Design review of an antibody Fv against ribosomal protein uL24c

The target was uL24c, a protein of the large ribosomal subunit from Cyanidium caldarium. The site lay across several strands and their adjoining loops.

Target sequence: MINVRVINKKRRIQKYKVSVKSGDTIKVISGKYKNIVAKVLRVLKYSNEIIVKGVNIKIKHIKPVRDNEMGSLKSLEFPINISKVVLLESRKKE

Starting Fv: VH: EVQLVESGAEVKKPGSSVKVSCKASGDTFSNYAISWVRQAPGQGLEWMGGIFPKFDTINYAQKFQGRVTITADESTSTAYMELSSLRSEDTAVYYCARQDPKNDYFYSPGYGMGVWGQGTTVTVSS VL: QSALTQPASVSGSLGQSVTISCTGSSSDIRYYGYVSWYQQHPGKAPNLMIYDDKRASGVSNRFSGSKSGNTASLTISGLQAEDEADYYCSSLDSNNNAVFGGGTKLTVL

All structures were computed rather than measured, so read every binding effect as a prediction. Binder residues are marked HC (heavy chain) or LC (light chain), unmarked residues are the target's, and numbering is sequential along each chain. Each design was made from the best one so far, called the reference.

The first design combined LC Y31F and LC Y32N in CDR-L1. Both tyrosines had grazed I57, and LC Y32 also Y33 and G54. The pair likely left predicted binding neither tighter nor looser, and the reference stood. LC N32 settled against I57 while LC F31 lost steady contact, suggesting that neither hydroxyl contributed much.

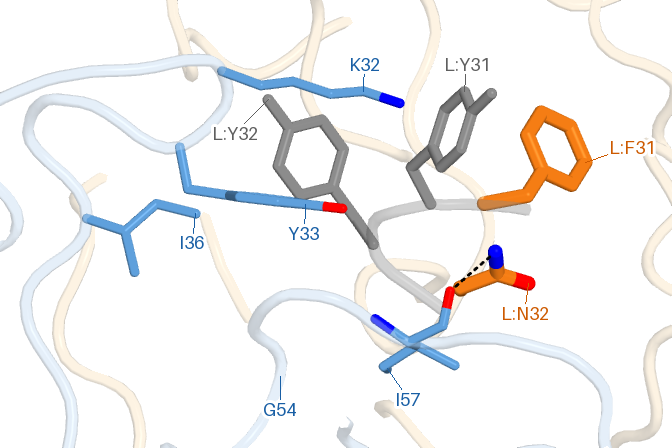
LC Y31F and LC Y32N near Y33, G54 and I57, with old side chains gray, new ones orange and target residues blue. Only one of the repeated predictions is pictured each time, with dashes for its possible hydrogen bonds; only those that persist from model to model count as bonds in the text.

LC Y31F and LC Y32N were next joined by HC T57L and HC Y105D. HC T57 had brushed R11, while HC Y105 in CDR-H3 lay against K39 and K53, pairing backbones with K39. The set seemed favorable to predicted binding and became the reference. HC D105 kept those contacts and HC L57 skimmed K27, N35 and V37, though LC Y34 lost its hydrogen bond to K53. An acid plausibly suited the two lysines, but its effect was not isolated.

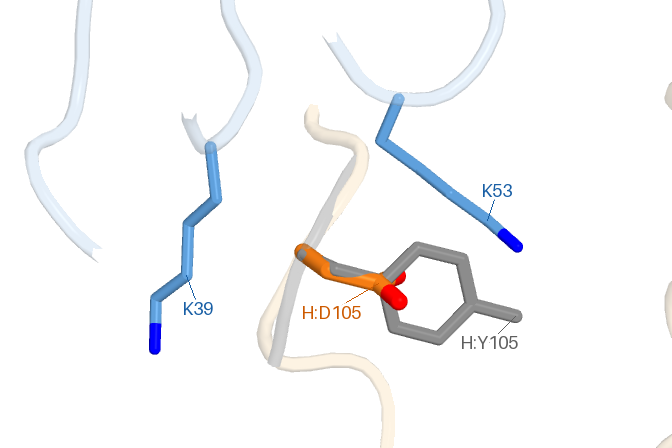
HC Y105D beside K39 and K53.

HC K54Q and HC Y107H replaced a CDR-H2 lysine salt-bridged to E89 and a CDR-H3 ring resting on T25, V37 and A38. This design was flagged as probably looser than the reference in the model. The pose shifted: HC Q54 paired backbones with R91, HC H107 lay against A38 and K53, and the backbone bonds with K39 disappeared. Removing the charge or using a smaller, more polar ring may have unseated the loops.

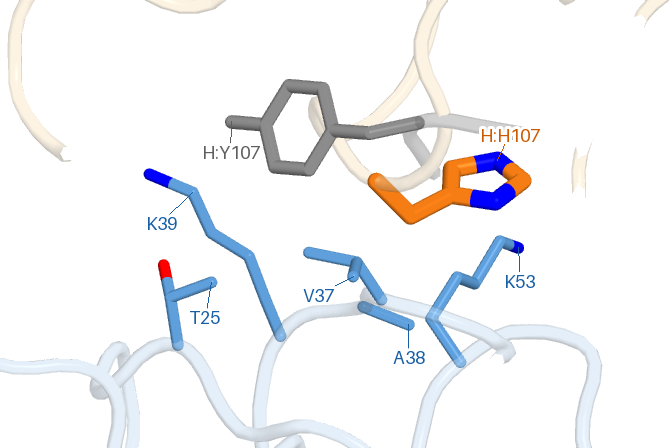
HC Y107H near T25, V37, A38 and K53.

HC I58L and LC N95S altered CDR-H2 and CDR-L3 residues with no lasting target contact. They likely made the binder tighter in prediction and were carried forward. Neither new residue engaged the target, and HC D56 stopped packing against R11, so the contacts did not explain the gain.

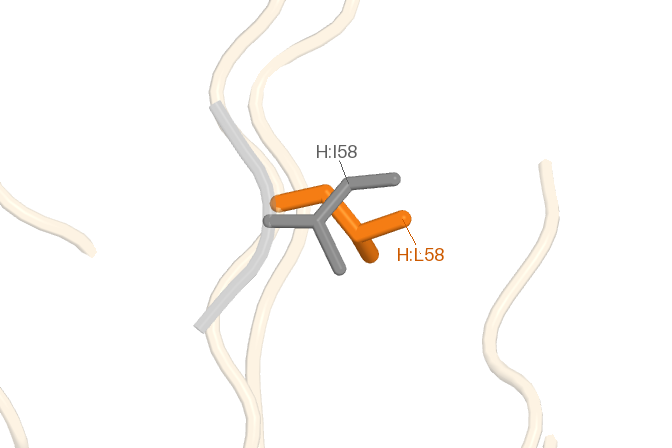
HC I58L, with no target residue near enough to draw.

HC L57T and HC D105Y restored starting residues where leucine had covered V37 and aspartate had met K39 and K53. The reversal appeared unfavorable to computed binding and was dropped. HC Y105 kept the same contacts and HC D56 regained R11, but HC T57 only brushed V37 and its neighbors. Reduced hydrophobic cover, the missing negative charge, or both could have been responsible.

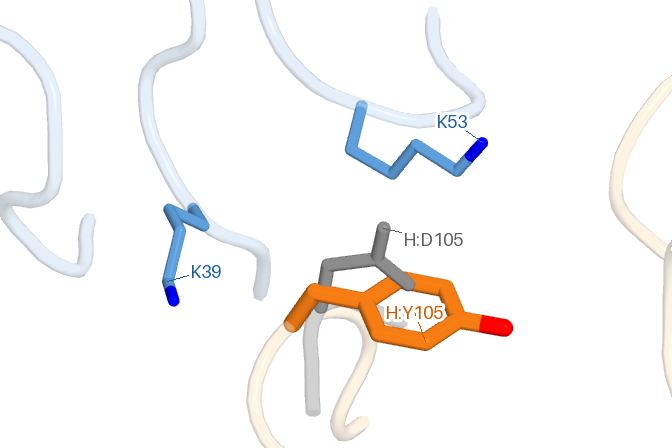
HC D105Y beside K39 and K53.

HC D105Y, at the same lysines, was then paired with HC G114D, at a CDR-H3 glycine without steady target contact. The prediction flagged this as probably far looser than the reference. HC Y105 no longer packed against K39, and HC F106 came away from K53 and G54. HC D114 stayed off the target, but replacing a flexible glycine may have distorted the loop.

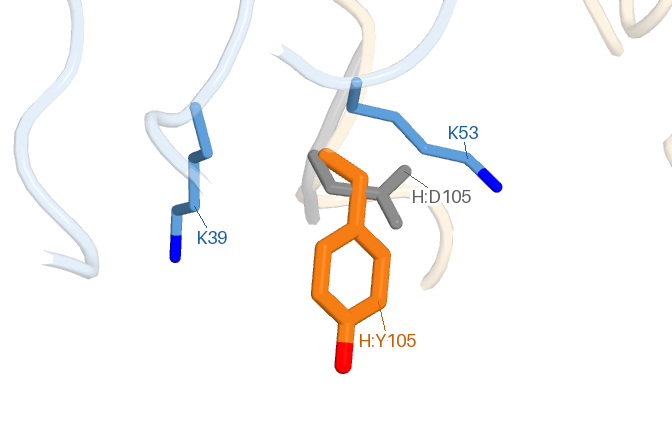
HC D105Y with K39 and K53.

LC N32F and LC Y34H changed an asparagine that touched I57 and hydrogen-bonded to S75, and a tyrosine bonded to the G54 backbone. The edits likely loosened modeled binding and were not kept. LC H34 preserved the G54 bond, but LC F32 found no stable partner and the LC D52 salt bridge to K53 was lost. Phenylalanine's inability to replace the S75 bond may have contributed.

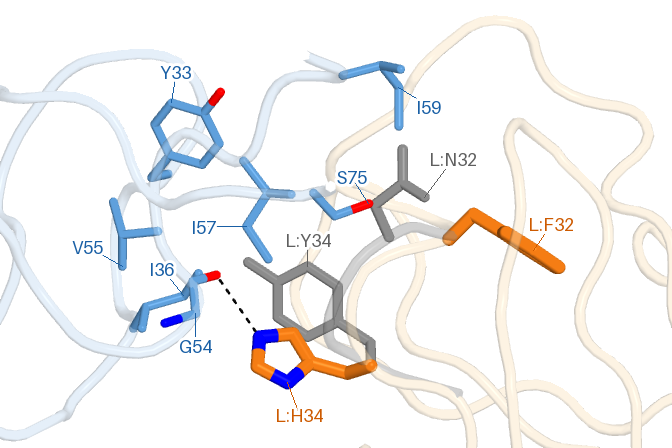
LC N32F and LC Y34H near G54, I57 and S75.

Another design combined HC K54S, HC Y107F, HC S108F and LC N96W. The old residues had, respectively, bridged to E89, covered the V37 patch, grazed I36 and V37, and touched I36 while bonding to the K34 backbone. Placed in the reference, the set seemed strongly unfavorable to predicted binding. No reliable pose emerged, so crowding by new rings near I36 remained a guess.

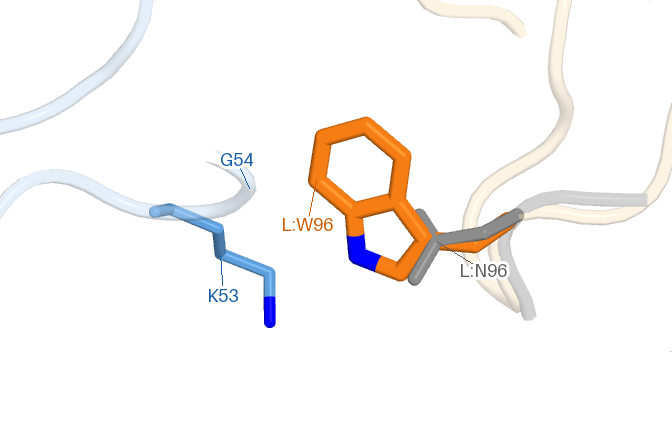
LC N96W near K53 and G54, with the old binder overlaid on the new pose.

HC D105I, HC Y107W, LC N32W and LC G33F came next. The old HC residues had paired backbones with K39 and V37, while both LC residues bordered I57. This design was flagged as probably much looser than the reference in prediction. It could not be placed confidently on the target, perhaps because so much added bulk did not fit.

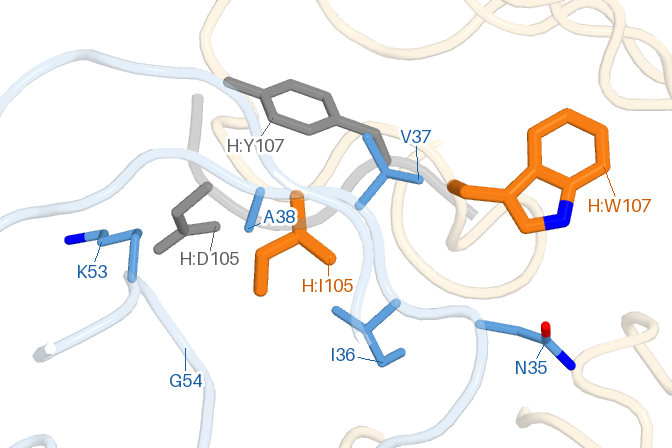
HC D105I and HC Y107W near V37, A38 and K53, with the old binder overlaid on the new pose.

HC Y107F removed the hydroxyl from the ring on T25, V37 and A38, and LC I29F changed a CDR-L1 residue without regular target contact. Together they likely tightened predicted binding, giving a new reference. HC F107 retained the packing and the V37 backbone bond, LC F29 stayed off the target, and LC Y34 gained a hydrogen bond to E77. The largely nonpolar patch may have preferred phenylalanine, though LC F29 could have helped indirectly.

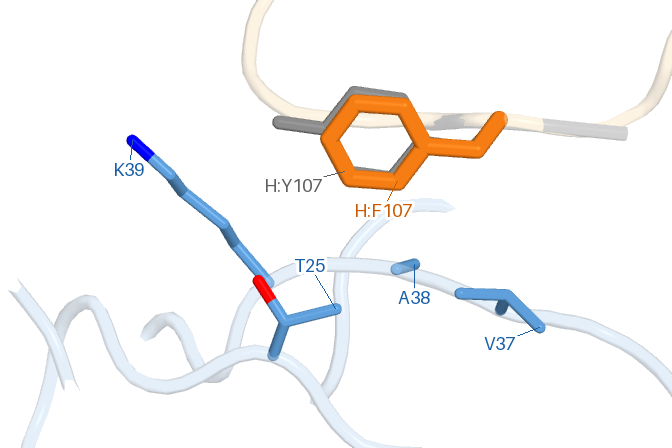
HC Y107F against T25, V37 and A38.

HC F106H and LC N96F changed two residues resting on I36, with HC F106 also spanning A38, K53 and G54. The pair appeared highly unfavorable to modeled binding and was discarded. No dependable pose was found. Histidine may have been too polar for this surface, or the new LC ring too large.

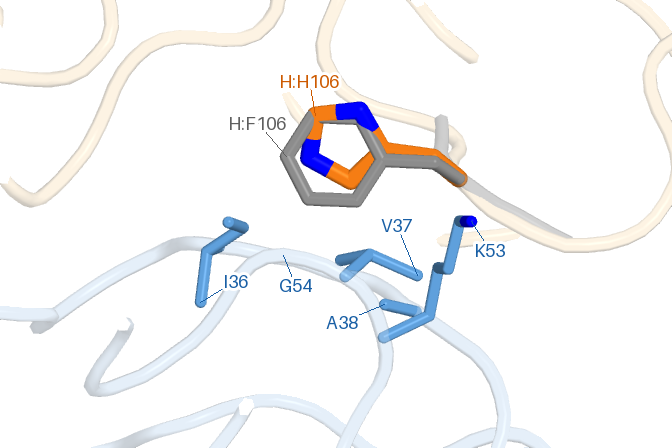
HC F106H near I36, A38, K53 and G54.

HC D104K came with LC Y34D, LC L92A and LC N96Q. HC D104 had held K39 through a salt bridge and a backbone bond, and LC Y34 had contacted K53, G54, I57 and E77. LC N96 had touched I36, while LC L92 had no steady partner. The model flagged the set as probably far looser than the reference. In a shifted pose, LC Q96 met N35 and I36, but HC K104 only grazed K39 and LC D34 only G54. Charge repulsion and the missing ring were plausible causes.

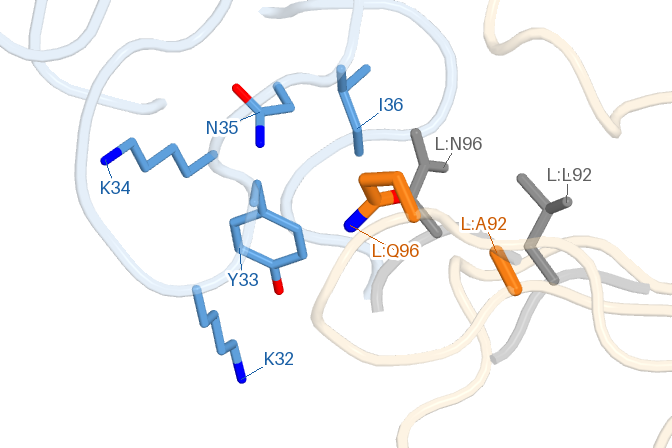
LC N96Q and LC L92A, shown with K34, N35 and I36.

HC D104S removed the acid bridged to K39, and LC F29I reverted a residue lying off the target. These edits likely weakened computed binding, and the reference stayed. HC S104 kept only the backbone bond, and the pose moved, drawing HC F55 and HC L57 off V37. The salt bridge may have anchored the loop, although the reversion could also have mattered.

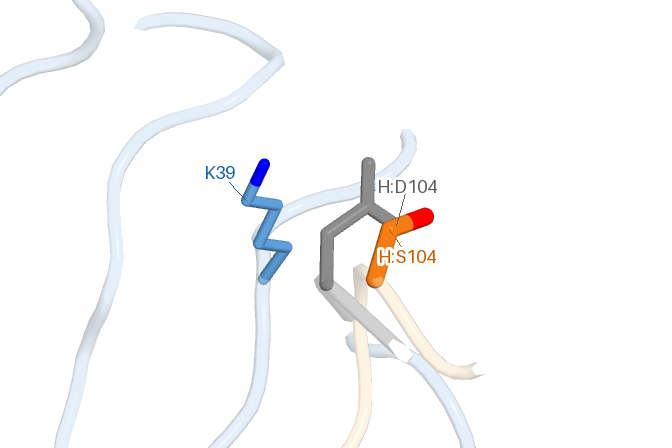
HC D104S beside K39.

HC F55W and HC D104W replaced the ring on T25, V37 and L88 and the acid at K39. They seemed strongly unfavorable to predicted binding and were set aside. HC W55 lost T25, HC W104 scarcely reached K39, and LC Y34 lost its G54 bond. HC D105 took over the K39 salt bridge, which apparently could not offset poorly fitting tryptophans.

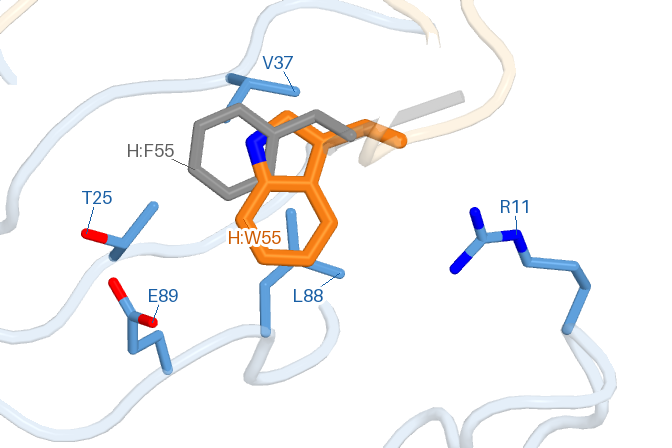
HC F55W near T25, V37 and L88.

The best design overall carried HC T57L, HC I58L, HC Y105D and HC Y107F with LC I29F, LC Y31F, LC Y32N and LC N95S. It was predicted to bind far better than the start, with moderate confidence in its interface.

Final Fv: VH: EVQLVESGAEVKKPGSSVKVSCKASGDTFSNYAISWVRQAPGQGLEWMGGIFPKFDLLNYAQKFQGRVTITADESTSTAYMELSSLRSEDTAVYYCARQDPKNDDFFSPGYGMGVWGQGTTVTVSS VL: QSALTQPASVSGSLGQSVTISCTGSSSDFRFNGYVSWYQQHPGKAPNLMIYDDKRASGVSNRFSGSKSGNTASLTISGLQAEDEADYYCSSLDSSNNAVFGGGTKLTVL

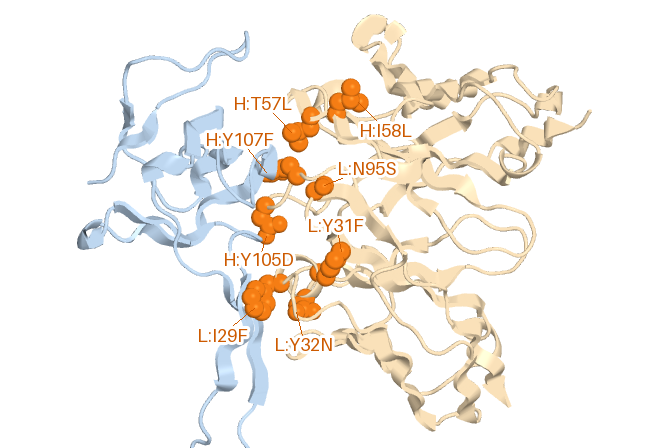
The final complex, with the target pale blue, the binder pale orange and side chains changed from the start as orange spheres.

The predictions favored a CDR-H3 that paired backbones with V37 and K39, with acids at HC 104 and HC 105 facing K39 and K53, and phenylalanines at HC 106 and HC 107 covering I36, V37 and A38. Hydrophobic HC F55 and HC L57 extended that cover, flanked by salt bridges from HC K54 to E89, HC D56 to R11 and LC D52 to K53. The preferred light chain kept LC Y34 at G54 and small polar residues at LC 32 and LC 96. Because edits came in groups, these preferences remained inferences. On that basis, the predictions argued against removing the acids, putting histidine on the hydrophobic patch, or adding bulky aromatics at the interface, especially tryptophan.